# Designing a minibinder for quinolinate synthase

Our target is a bacterial quinolinate synthase: MRDWAEANGILILAHAYQEGDIQDAAHVVGDSLELARAAKERNATSICFCGVHFMGETAKILNPKARVFVPDLEAGCSLSDACQAPDLAKYQDFLRKKLGREIVTICYINTSAAVKALCDIVCTSGNAVEVVNSVPHETPILFVPDMHLGAWVQEQTGRDNIHLWNGACMVHELFSVKTLRDLKSQHPGAEVLAHPECPKNIRDESDWVRGTAGMLKIVTKTRGKTYIIATEGNMIHRFKQVAPENTYVAAPGASCACNLCPHMQRNTSEKLWRSLQTRSPEVTVDETIAAKARVALERMLAVKTAPVTD

We start from this minibinder: DQEERLELERRISGFPDLVFHGHEGLDERFERILAAIRELQDERFREYLQRLLRLTYRRQRDWEDQVEEMEQ

Every structure and binding effect here is computed, with nothing measured.

## Helix 1 and its neighbors

Let's begin with S13G/V19I, which is predicted to bind far worse than the starting design. Binder Ser13 rests against target Ser78 and Asp81, and glycine gives that up. Binder Ile19 loses valine's faint touch on target Tyr91. The binder shifts, shedding other helix 1 contacts. Glycine may loosen the helix, but we can't separate the replacements.

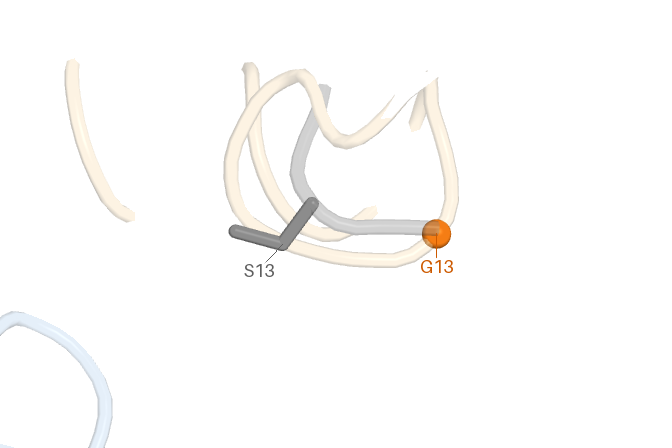
Here is S13G, with the old binder laid onto the new pose and no target residue near enough to draw; close-ups show old side chains in gray, new ones in orange and target residues in blue. These views use one predicted model apiece and draw its polar contacts as dashes; only those that persist from model to model count as bonds in the text.

L6I/D17N/Y48I scores far above the starting design. Binder Asp17 only grazes target Asp87, whereas Asn17 hydrogen-bonds to the target backbone at Asp81, Ala82 and Gln84 and nestles against Cys83, Gln84 and Asp87. A neutral amide that donates hydrogen bonds plausibly suits this acidic patch better than a carboxylate.

Meanwhile, binder Ile6 keeps leucine's contacts with target Pro262 and Arg266, and position 48 trades target Leu174 and Cys256 for Cys258. The replacements share the credit, and we carry all three forward as the parent sequence.

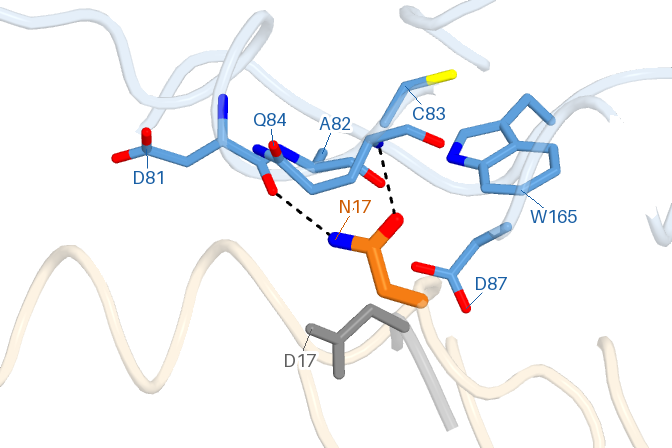
D17N appears with target Asp81, Ala82, Cys83, Gln84, Asp87 and Trp165.

Now take I6A/L18I/R51L, which the calculation strongly disfavors. In the parent sequence, Ile6 leans on target Pro262 and Arg266, Leu18 brushes target Asp87, and Arg51 hydrogen-bonds to the backbone of target Leu174. A leucine side chain cannot make that bond, and alanine offers less surface. The mutant can't be placed reliably, though, so these remain guesses.

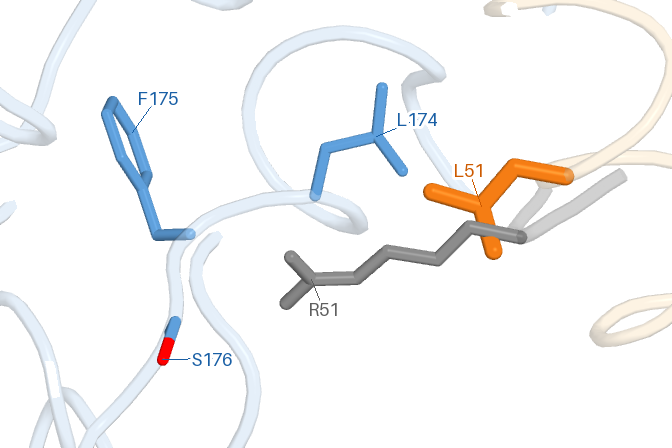
R51L is shown beside target Leu174, Phe175 and Ser176.

## Helix 3 and the target's aromatic patch

R5N/M70Y is expected to be a much weaker binder than the parent sequence. Binder Arg5 only skims target Pro262, while Met70 lies against target Phe94 and Lys98. Perhaps a rigid ring fits poorly where flexible methionine sits, but we have no trustworthy pose to check.

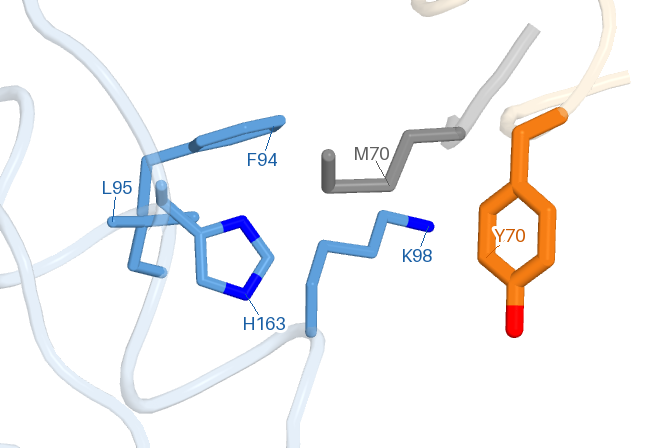
M70Y is overlaid on the parent's pose, near target Phe94, Leu95, Lys98 and His163.

With L55A/V67T/M70A, predicted binding is far worse. Binder Ala55 still reaches target Glu173. However, position 67 loses its hold on target Tyr91 and Phe94, and position 70 on target Phe94 and Lys98. This suggests that the aromatic patch needs nonpolar side chains with some reach.

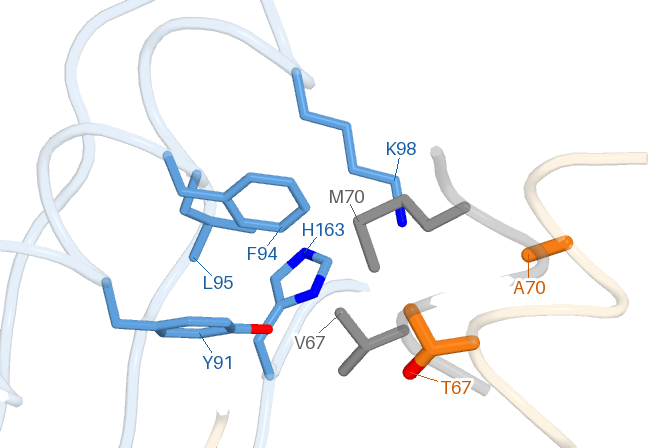
M70A and V67T appear with target Tyr91, Phe94, Leu95, Lys98 and His163.

The mutant P16A/L55F scores far below the parent sequence. Binder Pro16 fits against target Ala82, Trp165 and Asn166, while alanine hardly reaches Ala82. Binder Phe55 adds contact with target Leu174, but contacts elsewhere drop away. Losing the proline ring is a plausible cost, though the bulkier phenylalanine could also contribute.

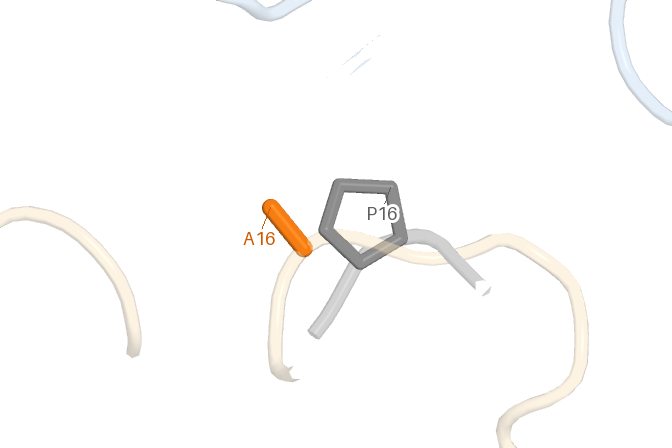
For P16A, the old binder is laid onto the new pose, with no target residue close enough to draw.

What about R10Y/W63D? It is heavily disfavored by the calculation. In the parent sequence, Arg10 forms a salt bridge with target Asp81, and Trp63 sits against target Tyr91, Trp165 and Asn166. No dependable pose emerges, but removing the positive charge or putting an acid beside those rings could each be costly.

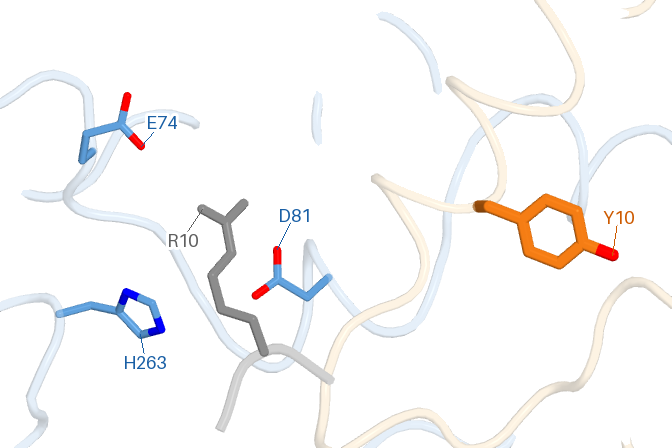
R10Y is superimposed on the parent's pose, with target Glu74, Asp81 and His263.

W63F/E71M is predicted to bind better than the parent sequence. Binder Phe63 keeps target Tyr91 and Asn166, giving up Trp165 and a hydrogen bond to the Leu164 backbone. Binder Met71 stays on target Phe94, without the bond that Glu71's backbone makes to target Lys98.

These contacts don't explain the gain, although methionine may be a more comfortable neighbor for an aromatic ring than glutamate. Both replacements join the parent sequence.

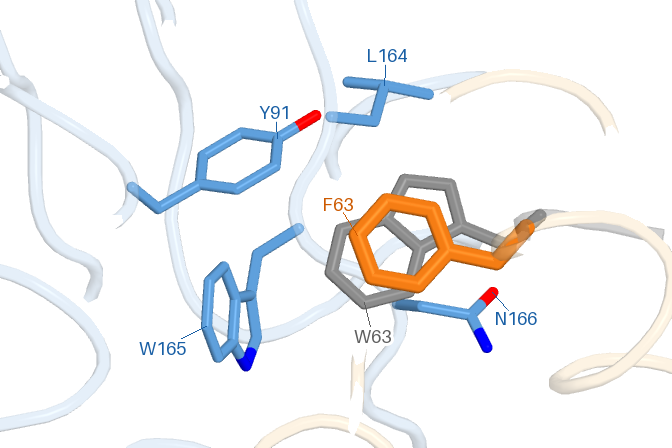
W63F is shown among target Tyr91, Leu164, Trp165 and Asn166.

## The interface rim and the contacts around target Asp81

R5I/F15N/R29E scores far below this updated parent. Binder Arg5 only brushes the target, isoleucine makes no lasting contact, and positions 15 and 29 have none before or after. Yet binder Pro16 comes away from target Ala82 and Trp165, and Arg10's contacts rearrange. The effect may be indirect, through the binder's own shape.

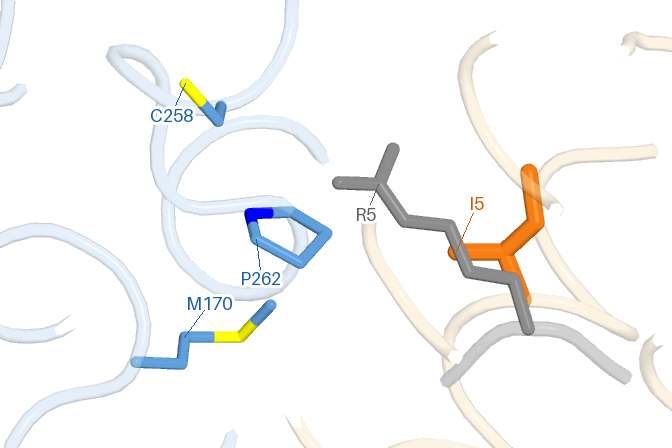
R5I appears with target Met170, Cys258 and Pro262.

For R10H/F15N/M70L, we expect a much weaker binder. Its His10 hydrogen-bonds to target Asp81 in place of the salt bridge, and its Leu70 keeps target Phe94 but loses Lys98. The binder also moves, and its Pro16 loses its packing, so we have several possible causes.

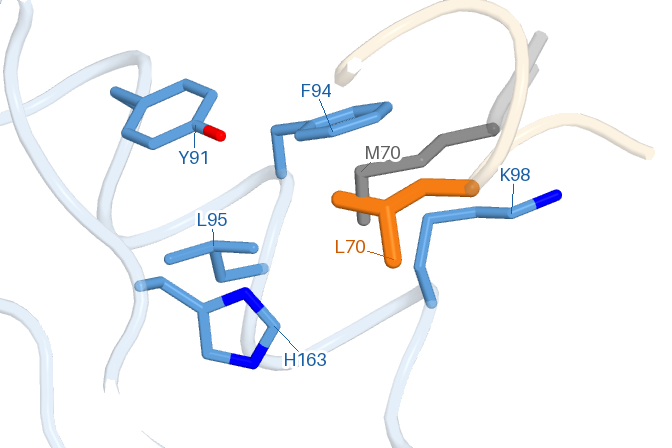
M70L is drawn with target Tyr91, Phe94, Leu95, Lys98 and His163.

The calculation strongly disfavors R10H/R51Q. The parent's Arg10 pairs with target Asp81, and its Arg51 lies along target Leu174. Histidine is shorter than arginine and mostly neutral, so it probably pairs less well with an acid, but this mutant's placement is too uncertain to tell.

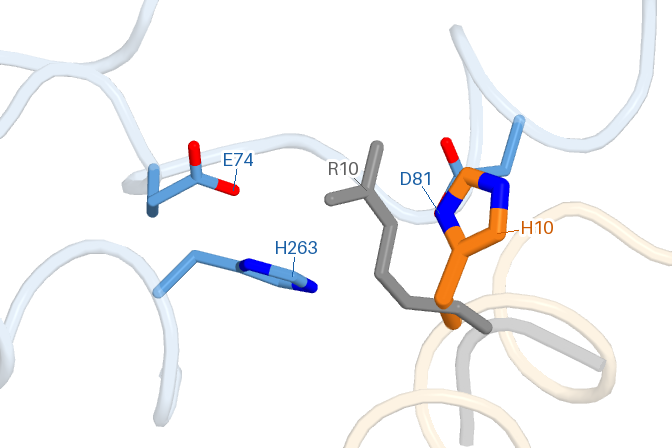
R10H is laid onto the parent's pose beside target Glu74, Asp81 and His263.

R44A/I48L/F63N is predicted to bind far worse. In the parent sequence, Arg44 grazes target Ser255, Ile48 meets target Cys258, and Phe63 covers target Tyr91 and Asn166. We get no reliable pose. As with aspartate earlier, a small polar residue at 63 is a reasonable suspect, though neither is tested alone.

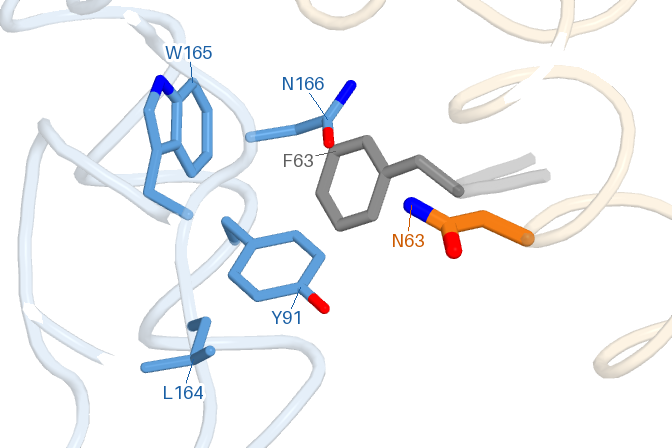
F63N is overlaid on the parent's pose, with target Tyr91, Leu164, Trp165 and Asn166.

E7R/R32K scores about level with the parent sequence, which we keep. Neither binder position holds a lasting contact with the target, before or after. That may be why even a charge reversal at position 7 is tolerated.

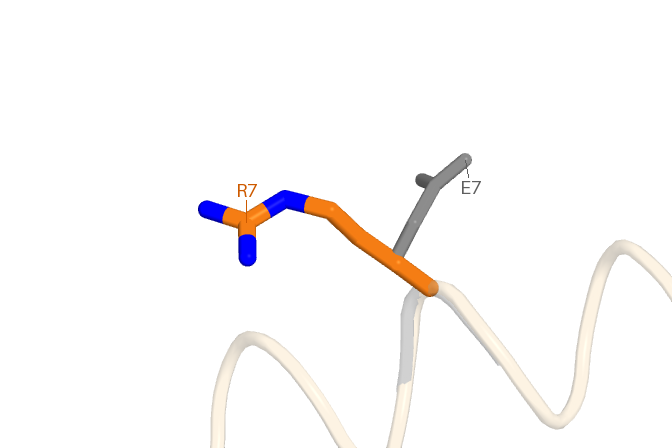
E7R is shown with no target residue near enough to draw.

## Binder positions 10 and 16

Consider E7R/F15N/P16I, expected to be a far weaker binder. Of the original binder residues, only Pro16 steadily touches the target, at Ala82, Trp165 and Asn166. The mutant has no convincing pose. Since E7R is tolerated alongside R32K, suspicion falls on F15N, P16I or both.

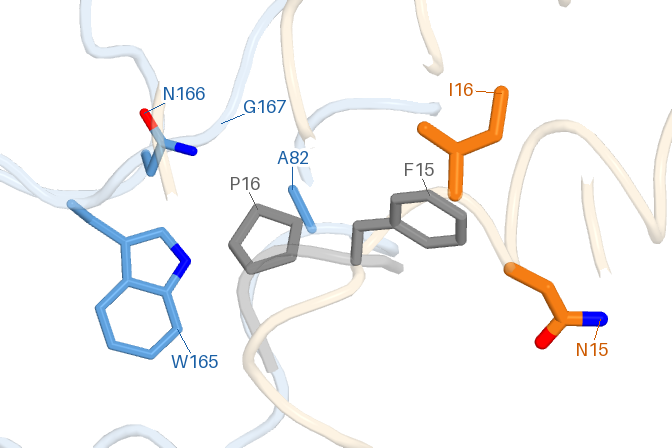
P16I and F15N are laid onto the parent's pose near target Ala82, Trp165, Asn166 and Gly167.

R10H/E47A is greatly inferior by the score. Binder Glu47 has no steady partner on the target, whereas Arg10 engages target Asp81 and His263. The new pose is unreliable, but a lost salt bridge would fit every mutant we've seen at position 10.

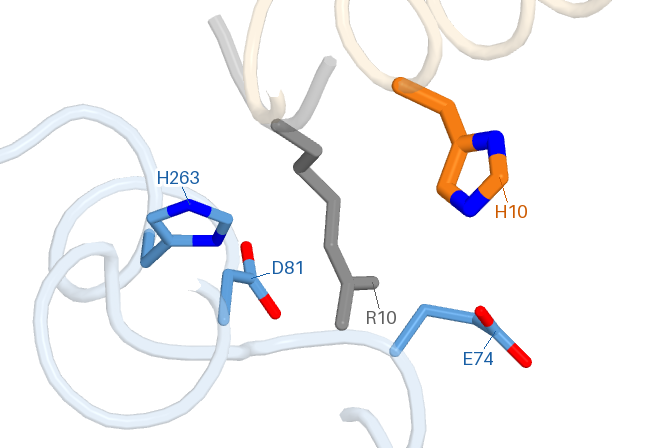
R10H is superimposed on the parent's pose, alongside target Glu74, Asp81 and His263.

P16I/M70L is predicted to bind much worse than the parent sequence. Binder Ile16 retains target Asn166 but loses Ala82 and Trp165, while binder Leu70 again holds target Phe94 without Lys98. Binder Arg10 also loses its salt bridge. Both replacements are nonpolar, so shape seems to matter at one or both sites.

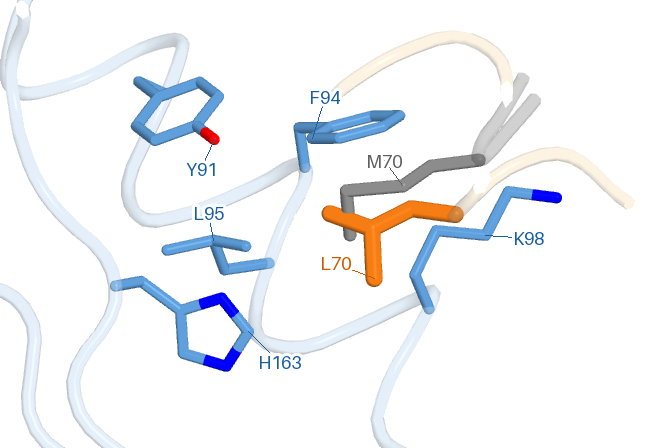
M70L appears beside target Tyr91, Phe94, Leu95, Lys98 and His163.

## What this target wants

Our best design carries L6I/D17N/Y48I/W63F/E71M. It is predicted to bind far better than the start, with a confidently modelled interface.

Here is its sequence: DQEERIELERRISGFPNLVFHGHEGLDERFERILAAIRELQDERFREILQRLLRLTYRRQRDFEDQVEEMMQ

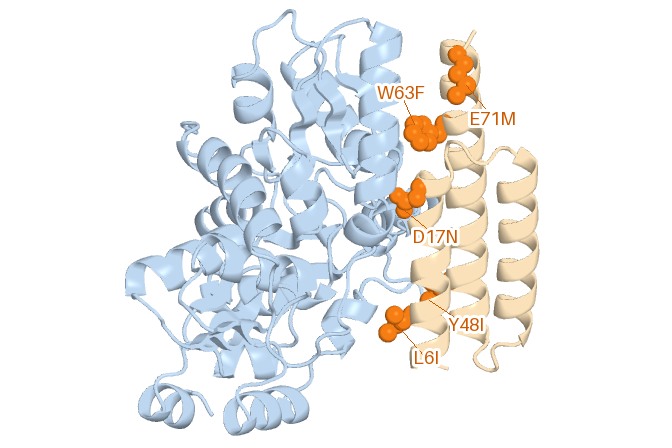
The whole complex shows the target in pale blue and the binder in pale orange, with side chains that differ from the start as orange spheres.

So what do the predictions favor? Every mutant combines replacements, so our lessons about single positions are inferences.

On binder helix 1, they favor arginine at 10 to pair with target Asp81, serine at 13 against target Ser78, and proline at 16 against target Ala82 and Trp165. They also favor a neutral amide at 17 to bond with the target backbone, and a branched nonpolar residue at 6 beside target Pro262.

On helix 3, they favor nonpolar cover for target Tyr91 and Phe94: an aromatic ring at 63, valine at 67 and methionines at 70 and 71, joined by Phe20 from a binder loop. Binder Ile48 meets target Cys258, binder Arg51 and Leu52 rest on target Leu174, and binder Arg59, never varied, pairs with target Glu173.

The predictions argue against removing the charge at binder position 10, replacing Pro16 or Met70, or offering the aromatic patch small polar residues. And be careful with binder Phe15: it has no steady target contact, yet every mutant carrying F15N scores far below its parent.